Client: The target is a gelsolin-like domain-containing protein from a Candidatus Lokiarchaeota archaeon.

Its sequence: MTNEHQIIENEKKENILVFQLNAILEKFDEIDMTKSTLFSELLYHDLVLFFVDPKHKAVWIWKGRGATTRMKFLAAQLAPTIRDRYGIDYTIISVDDGEEPLDFKKCAGLA

My starting minibinder: SKEAEELKKEIKEIRAYLREKIAKDPSLAERKVDERLQILDAVADDVDKLTPEDFEQLKKIVSELKEAVKEIDKEN

Where do they meet?

Consultant: Mostly along a helical stretch of the target from Thr69 to Asp84, with Ile88 and Ile92 nearby. All the complexes here are models, so every binding outcome is a prediction rather than a measurement.

Client: The first step changes the binder by V43L, D54S and L58F. All three original residues touch target Phe73; Val43 also meets Thr69, and Asp54 forms a salt bridge with Arg70.

Consultant: Predicted binding is much weaker, with no reliable placement of the binder. Crowding around Phe73 or losing the bridge could be responsible.

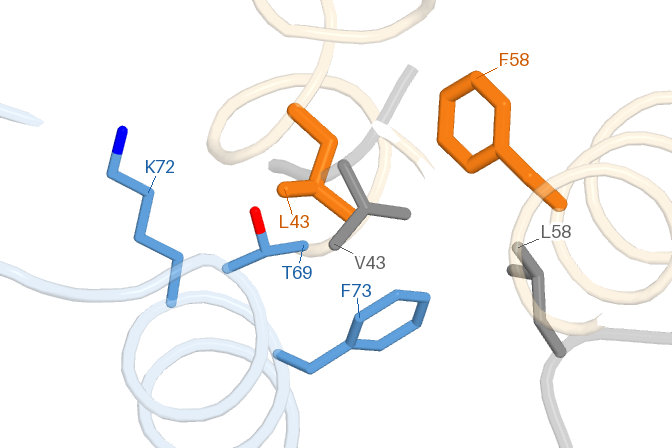
V43L and L58F near Thr69, Lys72 and Phe73, with old side chains gray, new ones orange and target residues blue. Each close-up shows one of several predicted models, with close polar atoms joined by dashes; some don't hold up in repeat predictions, and the text doesn't count them.

Client: What about V43M and D46Y? Loop residue Asp46 touches target Thr69 and pairs with Lys72.

Consultant: A large predicted loss. Both new residues contact target Lys72, Met43 keeps Phe73, and Tyr46 hydrogen-bonds to Asp96. However, both leave Thr69 and the Lys72 bridge disappears, which may outweigh the new contacts.

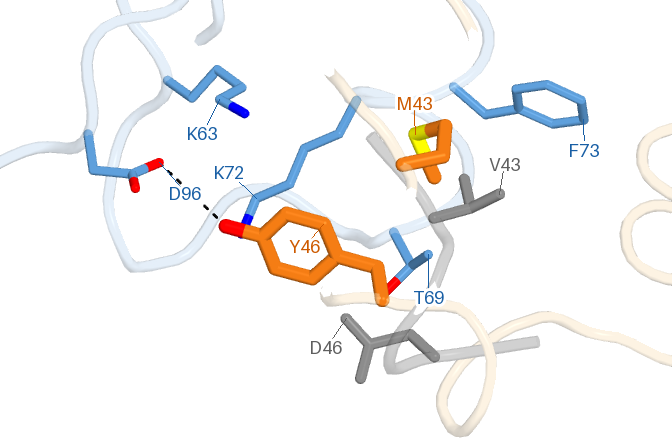
D46Y and V43M with target Lys63, Thr69, Lys72, Phe73 and Asp96.

Client: Q38E and L50F? Gln38, in helix 2, rests against target Ile92, and Leu50, in the loop, against Thr69 and Phe73.

Consultant: They are predicted to weaken binding sharply. Glu38 only grazes Ile92, and charge probably suits that nonpolar neighbor poorly. Phe50 keeps both partners, but binder Val43 loses Thr69.

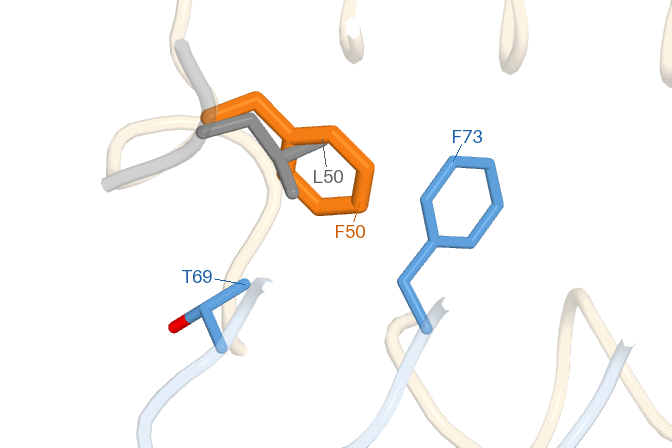
L50F beside target Thr69 and Phe73.

Client: K49I and L58R? Lys49 just brushes target Thr69, while Leu58 meets Phe73 from helix 3.

Consultant: The predicted effect is strongly negative, and the binding geometry is uncertain. Arginine may be too long and polar for the leucine's place.

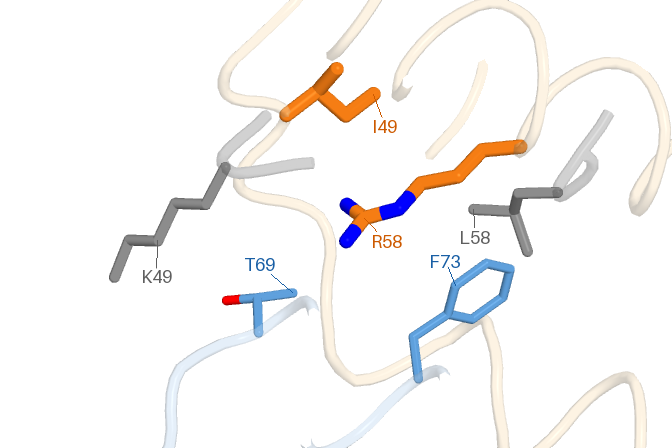
L58R and K49I overlaid on the earlier design's pose, with target Thr69 and Phe73.

Client: Next are R31H, Q38S and I61H. Arg31 lies against target Arg83 despite their like charges, bridges to Asp84 and hydrogen-bonds to the Ile88 backbone. Gln38 touches Ile92, and binder Ile61 touches Phe73.

Consultant: Predicted binding falls steeply. Ser38 and His61 keep those partners, and His61 adds a hydrogen bond to target Gln77. His31 makes no lasting contact, perhaps for lack of reach.

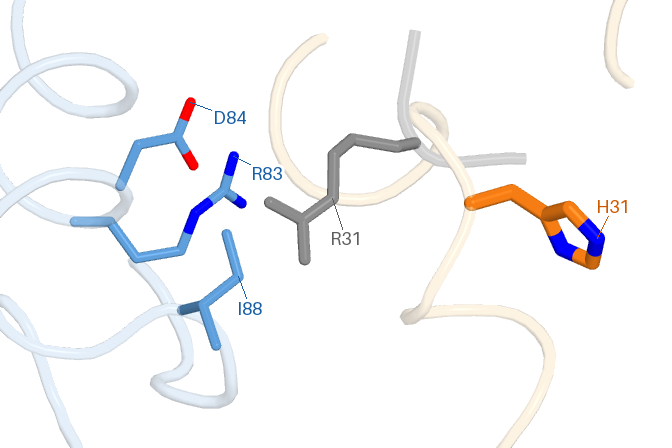
R31H with target Arg83, Asp84 and Ile88.

Client: And R31H with D54E, changing the residues that bridge to target Asp84 and Arg70?

Consultant: Another large predicted loss. Glu54 retains Arg70 and Phe73, whereas His31 holds only Arg83. The missing polar links may matter, though the longer acid could contribute.

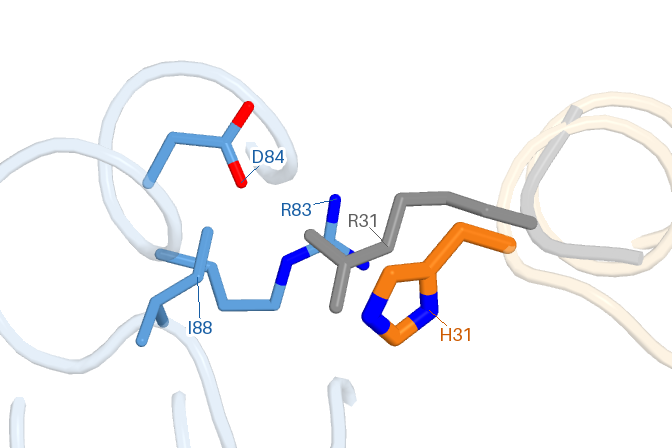
R31H beside target Arg83, Asp84 and Ile88.

Client: I39Y and L50Q? Ile39 sits against target Phe73, Ala76 and Gln77, and Leu50 against Thr69 and Phe73.

Consultant: Predicted binding is far weaker, and no dependable arrangement emerges. Tyrosine may overfill its space, while glutamine offers the ring less nonpolar cover.

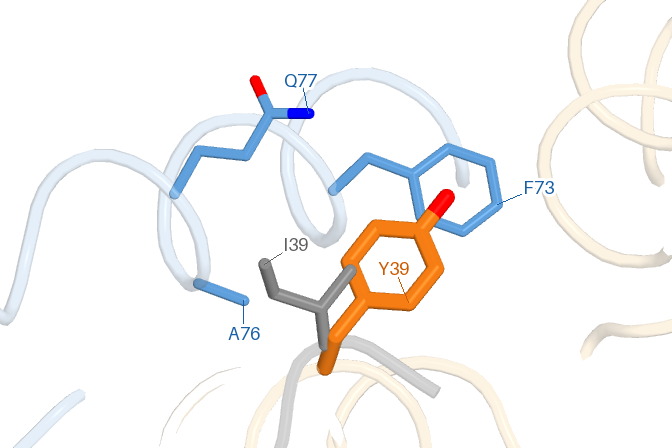
I39Y with target Phe73, Ala76 and Gln77.

Client: How about L58F and I61M, both at helix 3 positions touching target Phe73?

Consultant: The predicted effect is heavily negative. Both still reach Phe73, but binder Gln38 loses Ile92 and Val43 picks up Lys72. That suggests a shifted fit, so shape may matter as much as hydrophobicity.

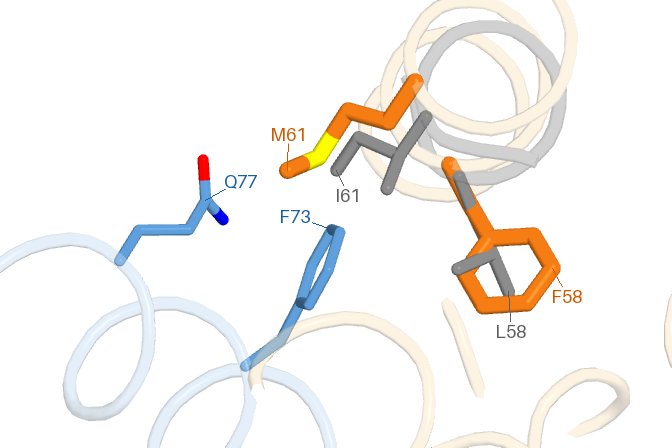
I61M and L58F with target Phe73 and Gln77.

Client: V43M, D46W and K49H? All three originals lie by target Thr69, with Val43 also on Phe73 and Asp46 bridging to Lys72.

Consultant: These are predicted to weaken binding greatly. Trp46 and His49 contact Thr69, but Met43 keeps only Phe73 and the bridge is gone. Extra bulk seems a poor substitute.

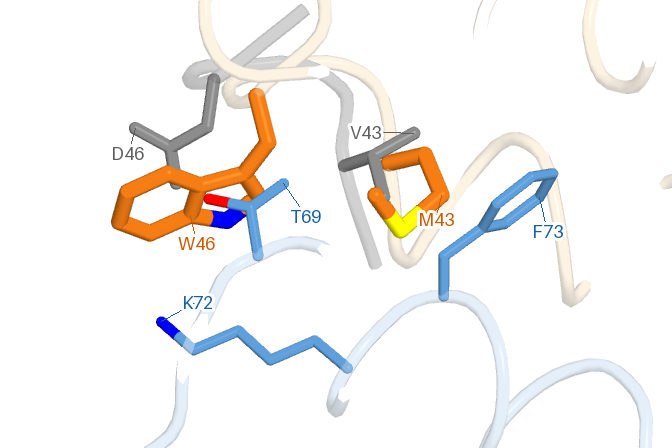
V43M and D46W with target Thr69, Lys72 and Phe73.

Client: R31S, Q38K and L50F? Arg31 links to target Arg83, Asp84 and Ile88, Gln38 to Ile92, and Leu50 to Thr69 and Phe73.

Consultant: The predicted loss is large. Ser31 loses steady contact, and Lys38 merely skims Ala76 and Ile92. Phe50 keeps its partners, yet binder Val43 again loses Thr69, hinting that the added ring displaces it.

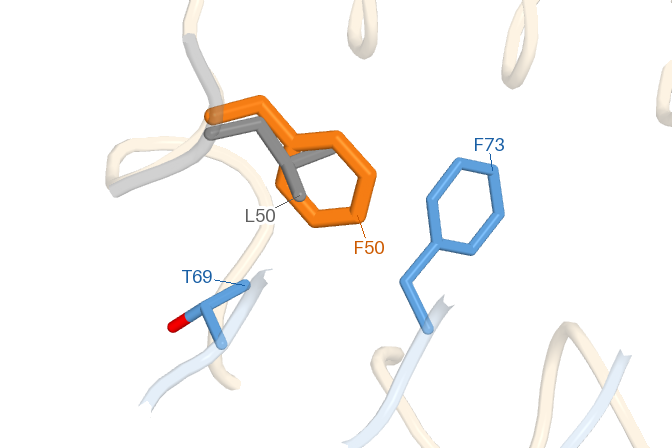
L50F next to target Thr69 and Phe73.

Client: What if those same Arg31 and Gln38 contacts meet R31I and Q38L instead?

Consultant: Predicted binding is about unchanged, so the parent sequence stays. Ile31 touches only target Arg83, while Leu38 spans Ala76 and Ile92. Better nonpolar packing may offset the lost polar links, which are evidently not indispensable.

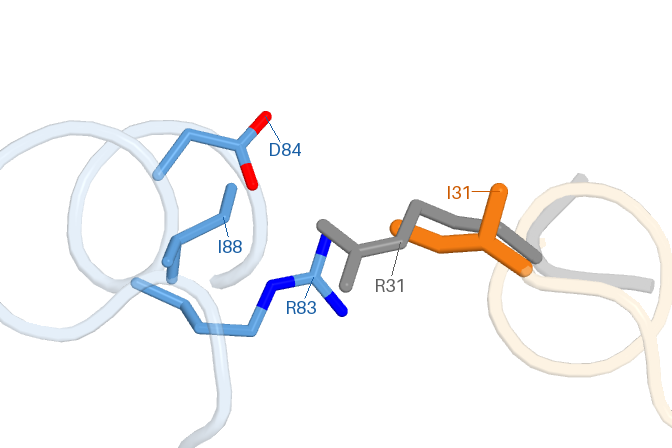
R31I with target Arg83, Asp84 and Ile88.

Client: Now E35D, Q38L and D48E. Glu35 touches target Pro80 and bridges to Arg83, Gln38 meets Ile92, and Asp48 has no regular partner.

Consultant: Predicted binding is stronger, and all three enter the parent sequence. Asp35 keeps both contacts, Glu48 stays free, and binder Lys49 settles against Thr69. Leu38 covers Ala76 and Ile92, a plausible hydrophobic benefit, although no variant isolates it.

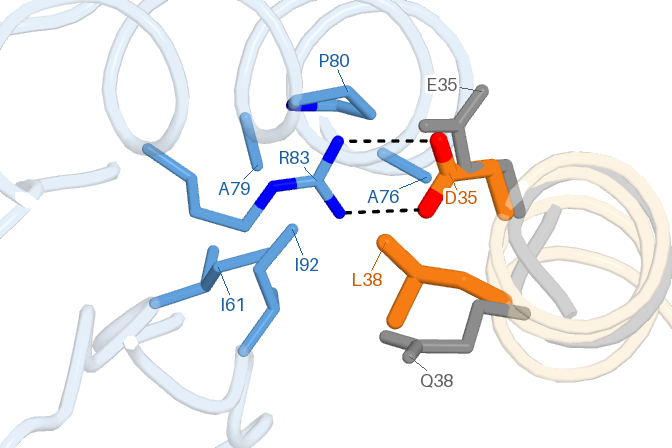
Q38L and E35D with target Ile61, Ala76, Ala79, Pro80, Arg83 and Ile92.

Client: T51G in the loop and E75R in helix 3? Neither original residue steadily touches the target.

Consultant: A predicted gain, so both join the parent sequence. Neither new residue engages the target either, leaving the result unexplained by contacts. Loop geometry or overall charge might be involved.

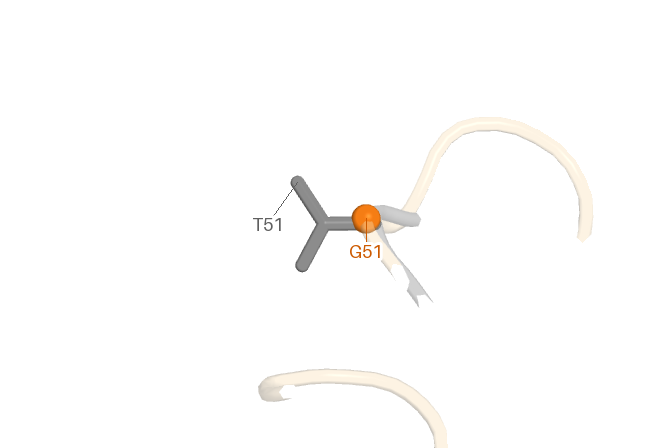
T51G, with no target residue near enough to draw.

Client: R31I, K49E and D54G? Arg31 still holds target Arg83, Asp84 and Ile88, Lys49 touches Thr69, and Asp54 meets Arg70 and Phe73.

Consultant: Predicted binding is far weaker than for the updated parent sequence. Glu49 hydrogen-bonds to Thr69, but Ile31 keeps only Arg83, and Gly54 loses Arg70 and most contact with Phe73. Since R31I was tolerated alongside Q38L earlier, I suspect the other changes, especially glycine in a helix.

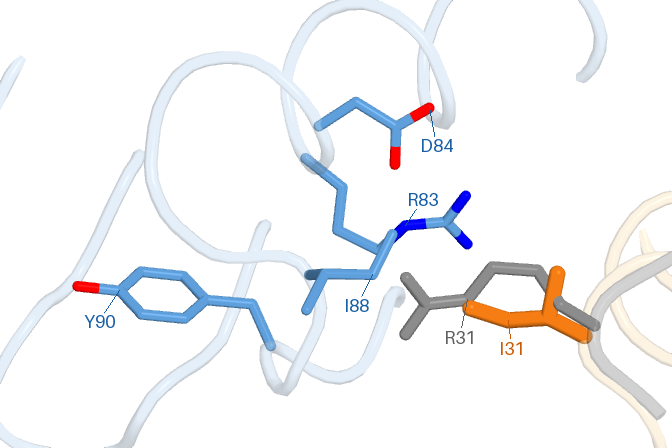
R31I with target Arg83, Asp84, Ile88 and Tyr90.

Client: D35I, D46S and K49L? Asp35 meets target Pro80 and Arg83, while Asp46 and Lys49 rest on Thr69.

Consultant: The predicted effect is strongly negative. Ser46 hydrogen-bonds to Thr69, which Leu49 hardly reaches. Ile35 keeps Pro80 but cannot bridge to Arg83, and binder Arg31 lets go of Arg83 and Ile88. The acid may help hold those two arginines together.

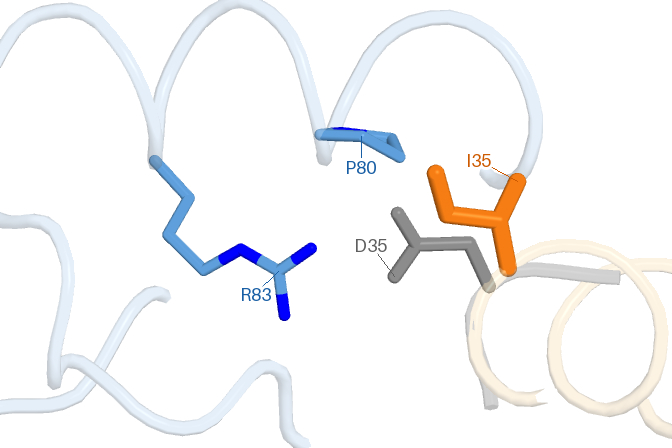
D35I with target Pro80 and Arg83.

Client: D35E, V43Y and L58F? Asp35 touches target Pro80 and Arg83, Val43 touches Thr69 and Phe73, and Leu58 touches Phe73.

Consultant: A large predicted loss, with no trustworthy binding arrangement. Glutamate made the same contacts in the starting design, so crowding by the new rings is the likelier cause.

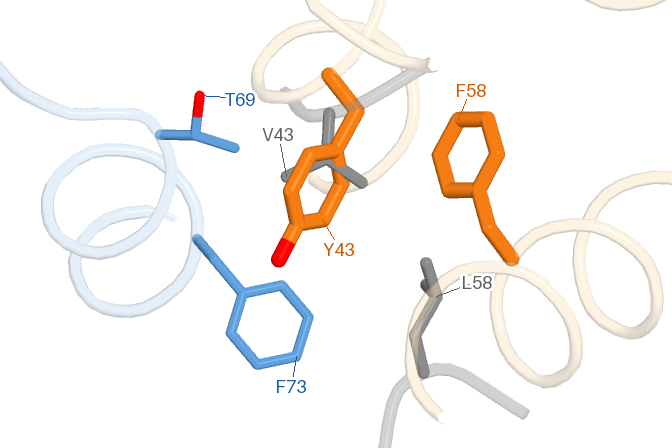
V43Y and L58F with target Thr69 and Phe73.

Client: Which design comes out best?

Consultant: The one carrying E35D, Q38L, D48E, T51G and E75R. It has a confidently modeled interface and stronger predicted binding than the start.

Its sequence: SKEAEELKKEIKEIRAYLREKIAKDPSLAERKVDDRLLILDAVADDVEKLGPEDFEQLKKIVSELKEAVKEIDKRN

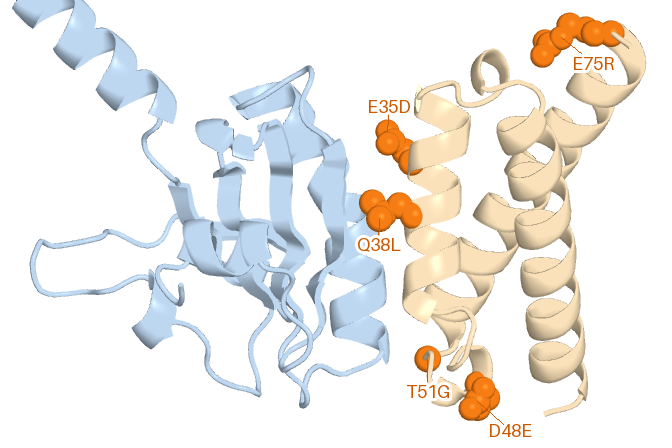
The final complex, target pale blue and binder pale orange, with side chains that differ from the start as orange spheres.

Client: So what does this target want?

Consultant: The predictions favor aliphatic side chains around target Phe73, supplied by binder Ile39, Val43, Leu50, Leu58 and Ile61, with Leu38 covering target Ala76 and Ile92. Around that core, they favor binder acids at 35 and 54, facing target Arg83 and Arg70. Binder Arg31 reaches target Asp84 and Ile88, though isoleucine can be tolerated there, and binder Asp46 and Lys49 rest against target Thr69.

They disfavor aromatic or polar replacements in the core, anything larger than valine at 43, charge at 38, and removing the acids at 35, 46 or 54. Every step combines changes, so these preferences are inferences rather than separately established effects.